Side-chain substitutions in a minibinder for an SRPBCC family protein

The target is an SRPBCC family protein from Bacteroidota, and the sequence used here may be a single domain of it. The binding site is a largely hydrophobic patch where a helix lies beside strands and loops. The binder is a 68-residue minibinder that meets this patch with two helices. All of the structures and binding outcomes that follow come from computation, and none has been measured.

Target sequence: MIAFEGPEVILGISKEDLKSEVQDLANIGKLLPEGAVKDFSSKGDKCSFKVKGGVSIHLEKDSENLHENVLIRMRTIVPTPVKFSLEVVATETENGCKCNVRSDADLNPFTRMMVEPALKSLFEEMSEGMKKRFPI

Starting binder sequence: NILSPSLRRKLEALVRRIRRALRKAGASIRSAYKDIRFFFRQFASSNDVPKRDYERIFEIGLRLLRAQ

Folding the sequences together gives this model.
Amino acid sequence: MIAFEGPEVILGISKEDLKSEVQDLANIGKLLPEGAVKDFSSKGDKCSFKVKGGVSIHLEKDSENLHENVLIRMRTIVPTPVKFSLEVVATETENGCKCNVRSDADLNPFTRMMVEPALKSLFEEMSEGMKKRFPI
Amino acid sequence: NILSPSLRRKLEALVRRIRRALRKAGASIRSAYKDIRFFFRQFASSNDVPKRDYERIFEIGLRLLRAQ
Repeated sequence: MIAFEGPEVILGISKEDLKSEVQDLANIGKLLPEGAVKDFSSKGDKCSFKVKGGVSIHLEKDSENLHENVLIRMRTIVPTPVKFSLEVVATETENGCKCNVRSDADLNPFTRMMVEPALKSLFEEMSEGMKKRFPI
Repeated sequence: NILSPSLRRKLEALVRRIRRALRKAGASIRSAYKDIRFFFRQFASSNDVPKRDYERIFEIGLRLLRAQ
């Protein structure tokens, strides 16, 4: 179940090239505008950072059974307090691709209310970062 | 009192967030107890509270949450 979706953006990079870009988690860090998160780090298939409010998010690539338009999926790992996944999804357009970040999660209502503002803000900032990095 | 004034203000802000989330979710402290405990634990970790004091931070936060 898709719990949250970030804004859809039109990018000047092909779907195939964007897929290649996001496979390196250090490039995910480059999409984050200054001040969007703290302490971003990545190693291999894992990354971590702190969102506003001090919650640490730890993610690991989850490459099994990806739908065609899912360029990368990452799932939360310990010690992240909630279980969700983050996906970068895209479809081809004539001059690039259409892309957004989303989360598929089954969050209880209380936890959803606690984390929703931070996740929405994060996804908005990632969308802006992608637009800046891959302009038409 | 183990809480600096700055840390106490941050804890009170977290309590207000938790109270608001419980209201919006239609949840009780009892029904969300494990999740509430986890958010207090994350708060303590993020503010470099020694691990031996995590339970005390949780007890204080829970008392504030239950107040009034």

On the target, the helical part of the site runs from Pro109 to Val115, with Phe110, Met113 and Met114 offering large nonpolar side chains. Nearby are the loop residues Pro81, Val82 and Asn108, and a strand region that includes Lys50, Gly54, Val55 and Ser56. In the starting model, binder helix 1 lies against the target helix, while binder helix 2 extends from Phe110 toward the strands.

Each candidate is made from the best design so far, called the incumbent, and is compared with it. Substitutions always refer to the binder.

1. The candidate carries E12L, in helix 1, where Glu12 has no persistent contact with the target. It is predicted to bind more tightly and becomes the incumbent. Leu12 makes no lasting contact either, so the interface does not explain the gain. Leucine is a good helix former and the change removes a negative charge, so an indirect effect is possible.

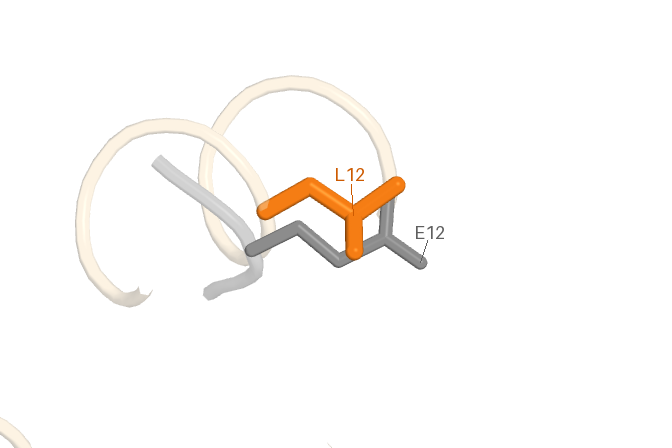
E12L with no target residue near enough to draw, in the close-up scheme of gray for the old side chain, orange for the new one and blue for target residues. Each close-up shows one of several predicted models, with close polar atoms joined by dashes; a bond that most other predictions lack is treated as absent in the text.

2. F39P changes a helix 2 phenylalanine that rests against the target's Val55, Phe110, Met114 and Val115. The candidate is predicted to bind much more weakly and is set aside. Pro39 touches Phe110, Met113 and Met114 but neither valine, and the pose shifts. The hydrogen bond from binder Arg17 moves from the backbone of target Met114 to that of Met113, while binder Ile18 loses Met114 and Ala21 loses Met113. Proline is much smaller than phenylalanine and cannot donate a backbone hydrogen bond, so it probably both underfills the space and disturbs the helix.

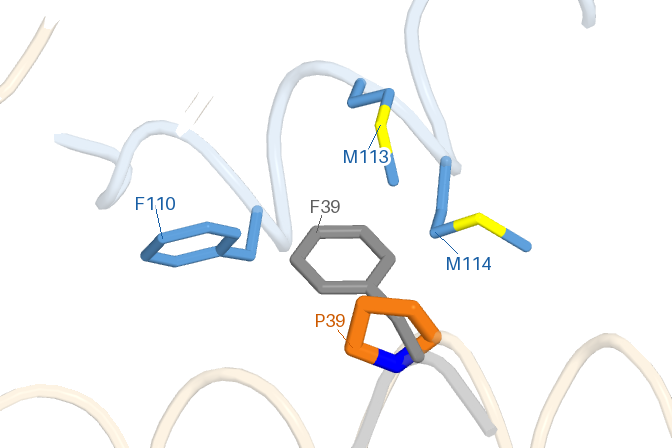
F39P with target Phe110, Met113 and Met114, the old binder laid onto the new pose.

3. In S46A, the residue replaced is a helix 2 serine that hydrogen bonds to the backbone of target Gly54. The substitution is computed to be unfavorable, and the incumbent stays. Ala46 still touches Gly54, but it has no hydroxyl with which to make the bond. The likely lesson is that this exposed piece of target backbone is better served by a polar partner.

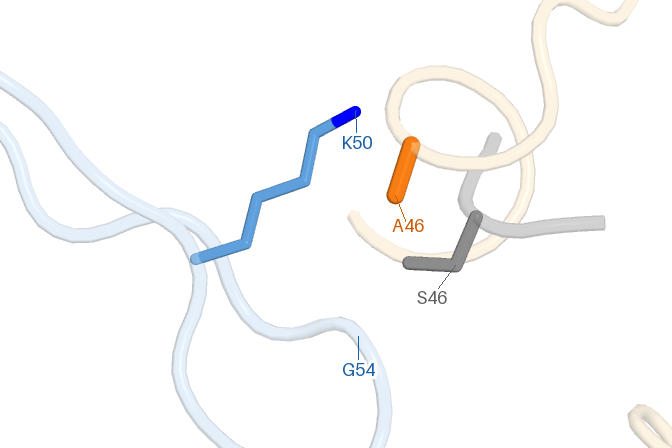
S46A with target Lys50 and Gly54.

4. Binder Ala21, in helix 1, sits against the target's Phe110, Met113 and Met114, and A21Y puts a large aromatic ring in its place. This candidate is predicted to bind far worse and is dropped. The modelling finds no reliable placement for it, so its contacts cannot be described. Alanine probably suits the position because its methyl group lets the two helices approach closely, leaving no room for tyrosine.

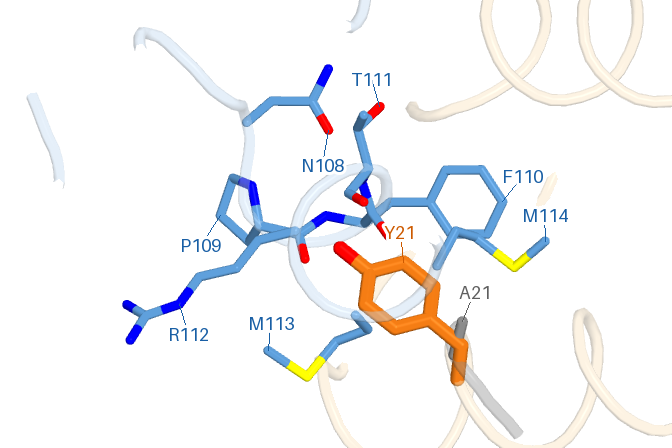
A21Y laid onto the earlier design's pose, with target residues Asn108 through Met114.

5. F39M exchanges the ring that touches target Val55, Phe110, Met114 and Val115 for a flexible nonpolar chain. The substitution is computed to be strongly unfavorable, so Phe39 remains. Met39 keeps Phe110 and Met114 and reaches Pro81, but it misses both valines. Elsewhere, binder Gln42 gains contact with target Pro79 and Pro81, and binder Ser46 loses its hydrogen bond to Gly54. Hydrophobicity alone seems insufficient here, and the broad, rigid shape of the ring probably matters too.

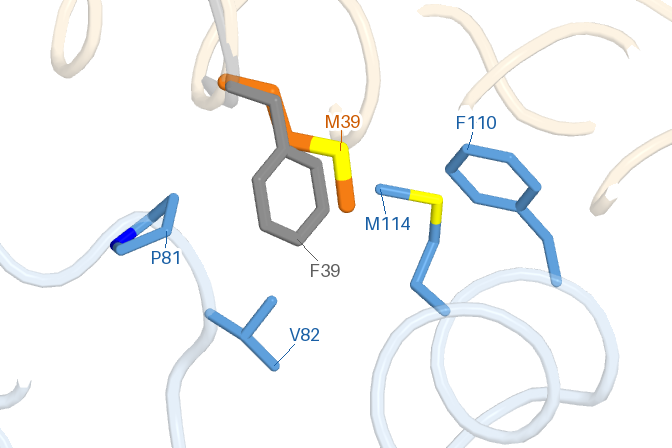
F39M with target Pro81, Val82, Phe110 and Met114, the old binder laid onto the new pose.

6. A25R replaces a helix 1 alanine that lies against target Pro109 and Phe110. Predicted binding is much weaker, and the incumbent is unchanged. The candidate has no dependable modelled pose. Judging from the incumbent's structure, a long, charged side chain would be hard to accommodate on this close, nonpolar surface.

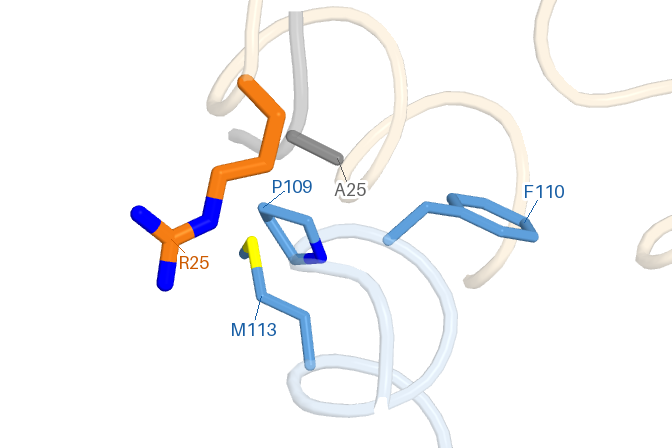
A25R with target Pro109, Phe110 and Met113.

7. F38I/S46W makes two substitutions in helix 2. Binder Phe38 touches the target's Val55, Pro81 and Val82, and Ser46 hydrogen bonds to the backbone of target Gly54. The pair is predicted to bind worse, and neither change is kept. Ile38 retains only Pro81. Trp46 gives up the Gly54 bond but spreads over target Lys38, Lys50, Val51 and Gly54, and its backbone hydrogen bonds to that Lys38. Binder Gln42 also gains contact with target Ser56, and binder Ser45 bonds to Lys50. These additions apparently fail to offset the losses, although the blame cannot be assigned to either substitution alone.

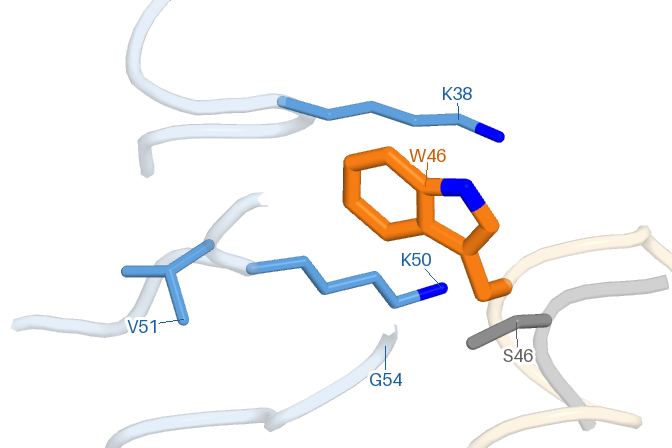
S46W, from the F38I/S46W candidate, with target Lys38, Lys50, Val51 and Gly54.

8. With F39V, a short, branched side chain takes the place of the phenylalanine lying among target Val55, Phe110, Met114 and Val115. The candidate is predicted to bind far more weakly and is discarded. No trustworthy pose emerges for it. Valine has little reach and is a relatively poor helix former. Taken with proline and methionine, it suggests that this position needs the size and shape of an aromatic ring.

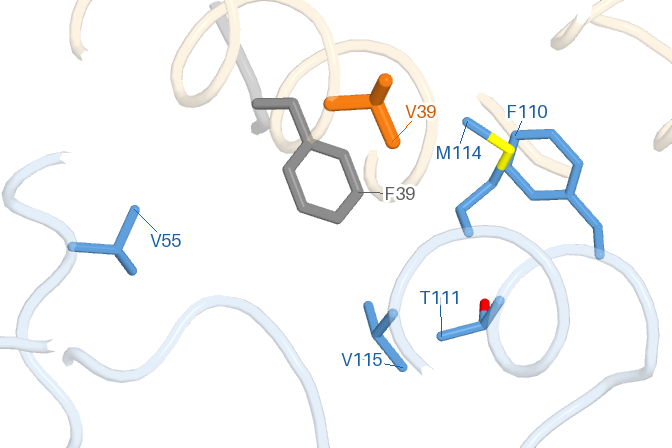
F39V with target Val55, Phe110, Thr111, Met114 and Val115.

9. D35S shortens a helix 2 aspartate that hydrogen bonds to target Asn108 and touches Pro81 and Phe110. Predicted binding is essentially unchanged, and the incumbent keeps Asp35. Ser35 preserves the bond to Asn108 and the contact with Phe110, losing only Pro81. A small hydrogen-bonding group appears to be enough here, with or without a negative charge.

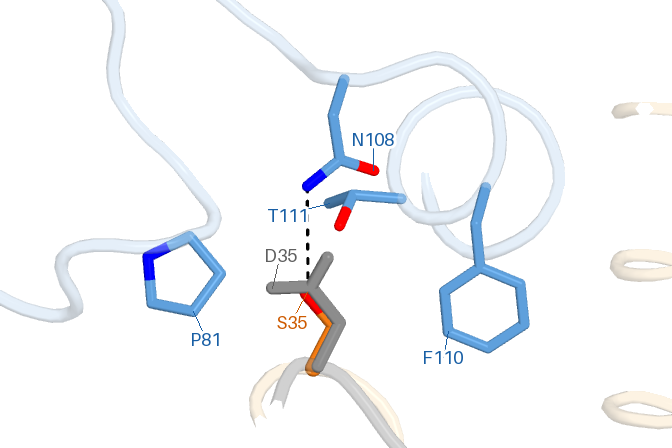
D35S with target Pro81, Asn108, Phe110 and Thr111.

10. A25E places an acidic side chain where the binder's alanine meets target Pro109 and Phe110. It is computed to be highly unfavorable and is not adopted. Glu25 touches Pro109 and Met113 but no longer Phe110. Since arginine also fares badly here, the sign of the charge is unlikely to be the problem. Bulk, the cost of placing any charge against a nonpolar surface, or both could be responsible.

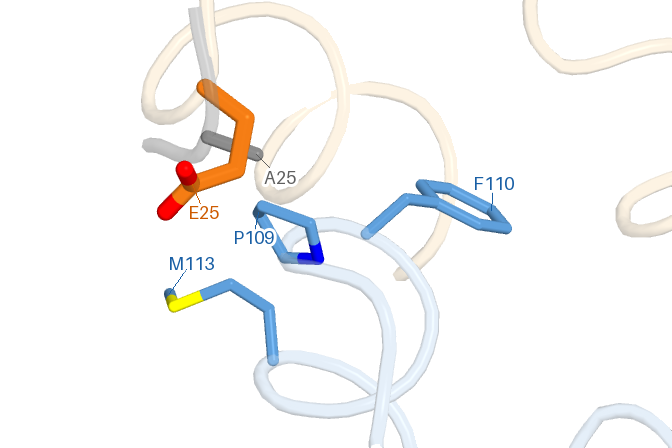
A25E with target Pro109, Phe110 and Met113.

11. Binder Arg17, in helix 1, lies against target Met114 and hydrogen bonds to its backbone, and R17Y converts it to tyrosine. The candidate is predicted to bind about as well as the incumbent, which stays in place. Tyr17 reproduces both interactions, and binder Ser46 picks up a packing contact with target Gly54. A long side chain ending in a hydrogen-bond donor seems to serve, whether or not it is charged.

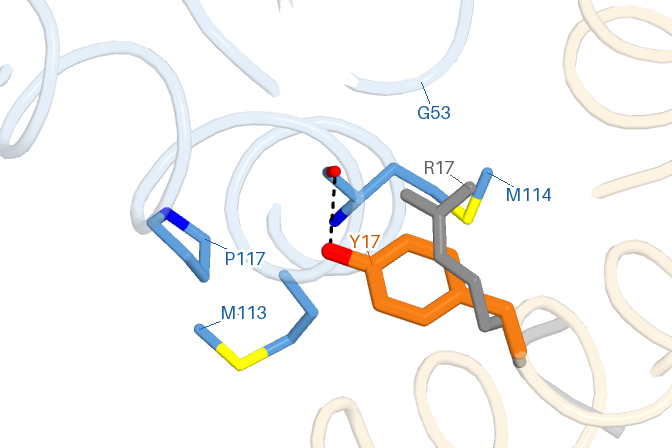
R17Y with target Gly53, Met113, Met114 and Pro117.

12. L22W enlarges a helix 1 leucine that contacts target Phe110. The candidate is predicted to bind much worse, so Leu22 is retained. Trp22 still touches Phe110, and binder Asp35 even gains a hydrogen bond to target Thr111, so the contacts do not account for the decline. One possibility is that the large indole ring crowds the binder's own helices where they enclose Phe110.

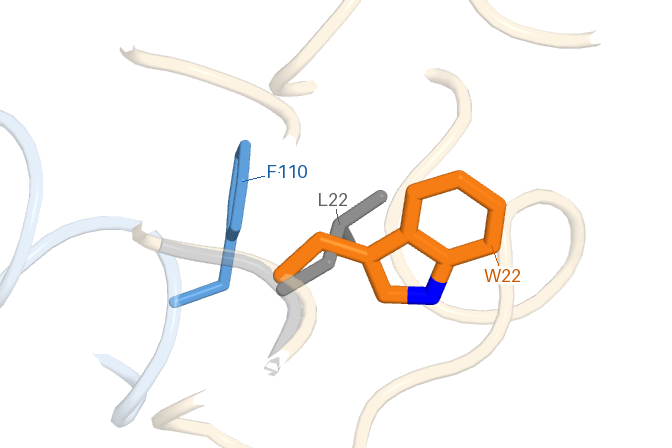
L22W with target Phe110.

13. L14Y alters a helix 1 leucine that only grazes target Met114. The substitution is computed to be roughly neutral and is not carried forward. Tyr14 makes fuller contact with Met114, but extra contact at the rim of the interface appears to be worth little.

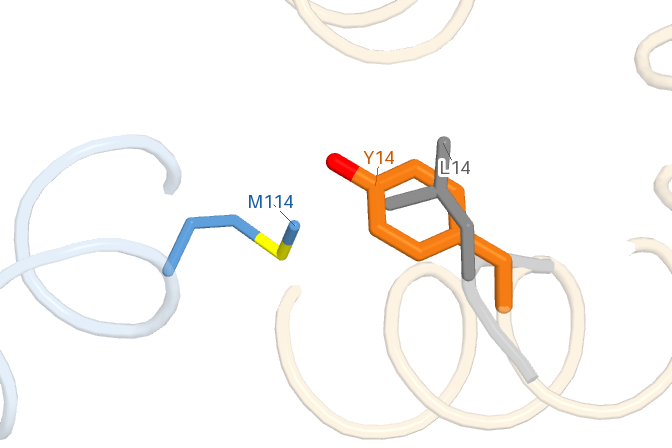
L14Y with target Met114.

14. R41F/S46N changes two helix 2 residues. Arg41 makes no consistent contact with the target, while Ser46 hydrogen bonds to the backbone of target Gly54. The pair is predicted to bind more tightly, and this candidate becomes the incumbent, with Leu12 still in place. Phe41 also stays clear of the target. Asn46 keeps the Gly54 bond, adds one to target Lys50 and lies against both residues. An amide can donate and accept hydrogen bonds at once, which suits a backbone carbonyl next to a lysine. Asn46 is therefore the more obvious source of the gain, but this comparison cannot separate the two substitutions.

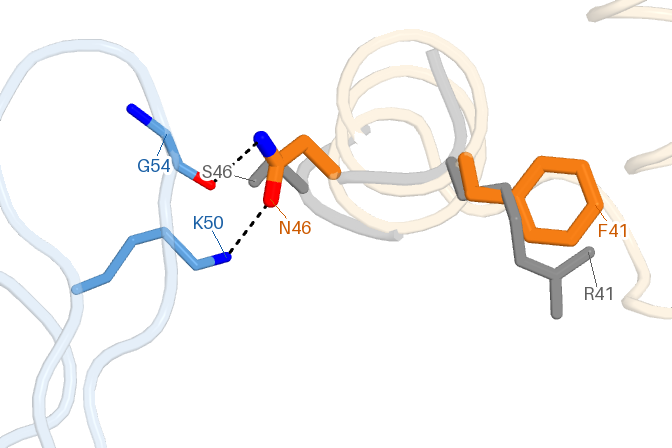
R41F/S46N with target Lys50 and Gly54.

15. K24R swaps one basic residue for another at a helix 1 position that touches target Met113. The substitution is computed to be favorable and joins the incumbent. Arg24 has the same partner as the lysine did, so no new contact explains the result. Its flat guanidinium group may cover the methionine better, or it may help stabilize the binder helix.

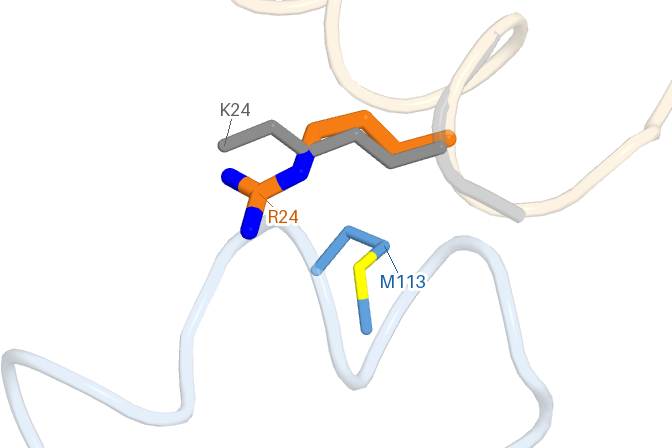
K24R with target Met113.

16. N46D/V49I pairs a change in helix 2 with one in a binder loop. Asn46 hydrogen bonds to target Lys50 and the Gly54 backbone, whereas Val49 has no regular target contact. The candidate is predicted to bind more weakly, and both substitutions are rejected. Asp46 touches Lys50 and bonds to target Ser56, but both of asparagine's hydrogen bonds are gone. Binder Phe38 also loses target Val55, and Ile49 remains away from the interface. Aspartate might seem a natural partner for lysine, yet its carboxylate cannot donate to a backbone carbonyl. That is a plausible cause, although an effect of Ile49 cannot be excluded.

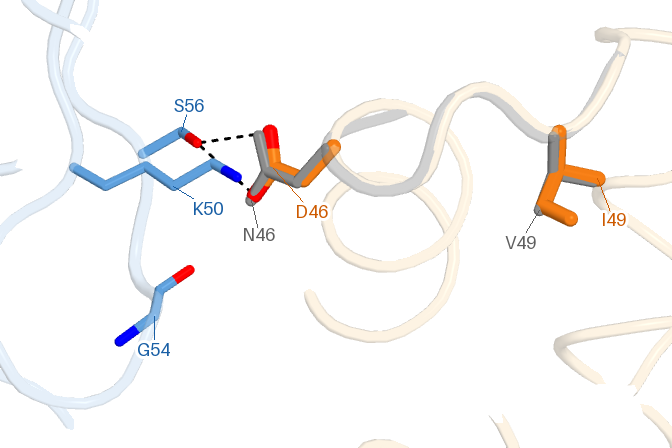
N46D/V49I with target Lys50, Gly54 and Ser56, the old binder laid onto the new pose.

17. N46S restores the original serine in place of the asparagine that bridges target Lys50 and Gly54, leaving Phe41 and Arg24 as they are. The reversal is computed to be strongly unfavorable, and the incumbent stands. Ser46 bonds only to the Gly54 backbone, and binder Phe38 again loses target Val55. This single change shows that Asn46 matters to predicted binding in this background, probably because it reaches both partners and helps seat helix 2. Whether Phe41 contributes anything remains unresolved.

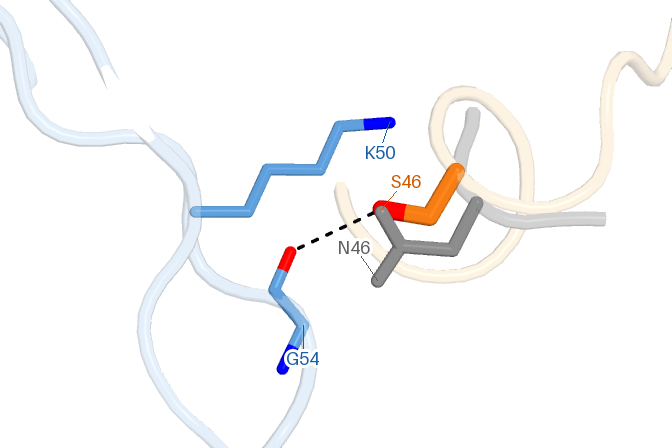
N46S with target Lys50 and Gly54.

The best design overall is candidate 15, which carries E12L/K24R/R41F/S46N and is predicted to bind far better than the starting binder.

Final binder sequence: NILSPSLRRKLLALVRRIRRALRRAGASIRSAYKDIRFFFFQFASNNDVPKRDYERIFEIGLRLLRAQ

Its interface is modelled with confidence. The starting hydrophobic core is intact, Asn46 links target Lys50 and Gly54, and binder Gln42 hydrogen bonds to both the side chain and the backbone of target Ser56.

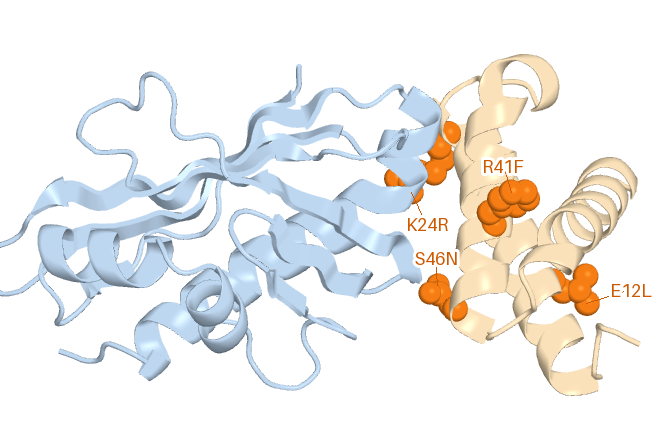
The whole final complex, with the target in pale blue, the binder in pale orange and the side chains that differ from the start as orange spheres.

For this target, the predictions favor a closely fitted nonpolar surface around its Phe110 and Met114. On the binder, that means phenylalanine at 39, alanine at 21 and 25, and leucine rather than tryptophan at 22. Binder Ile18, Ala32 and Ile36 complete the enclosure of Phe110 but are untested, and the case for keeping Phe38 rests on a double substitution.

Around this core, the predictions favor hydrogen-bonding side chains on the binder, above all asparagine at 46, facing target Lys50 and Gly54. Arginine or tyrosine serves at 17, and aspartate or serine at 35. Arginine is preferred to lysine at 24, and leucine to glutamate at 12, for reasons the contacts leave open. The changes to avoid are added bulk at 21 or 22, long charged side chains at 25, loss of the ring at 39, and side chains at 46 that give up the hydrogen bond to the target's Gly54 backbone.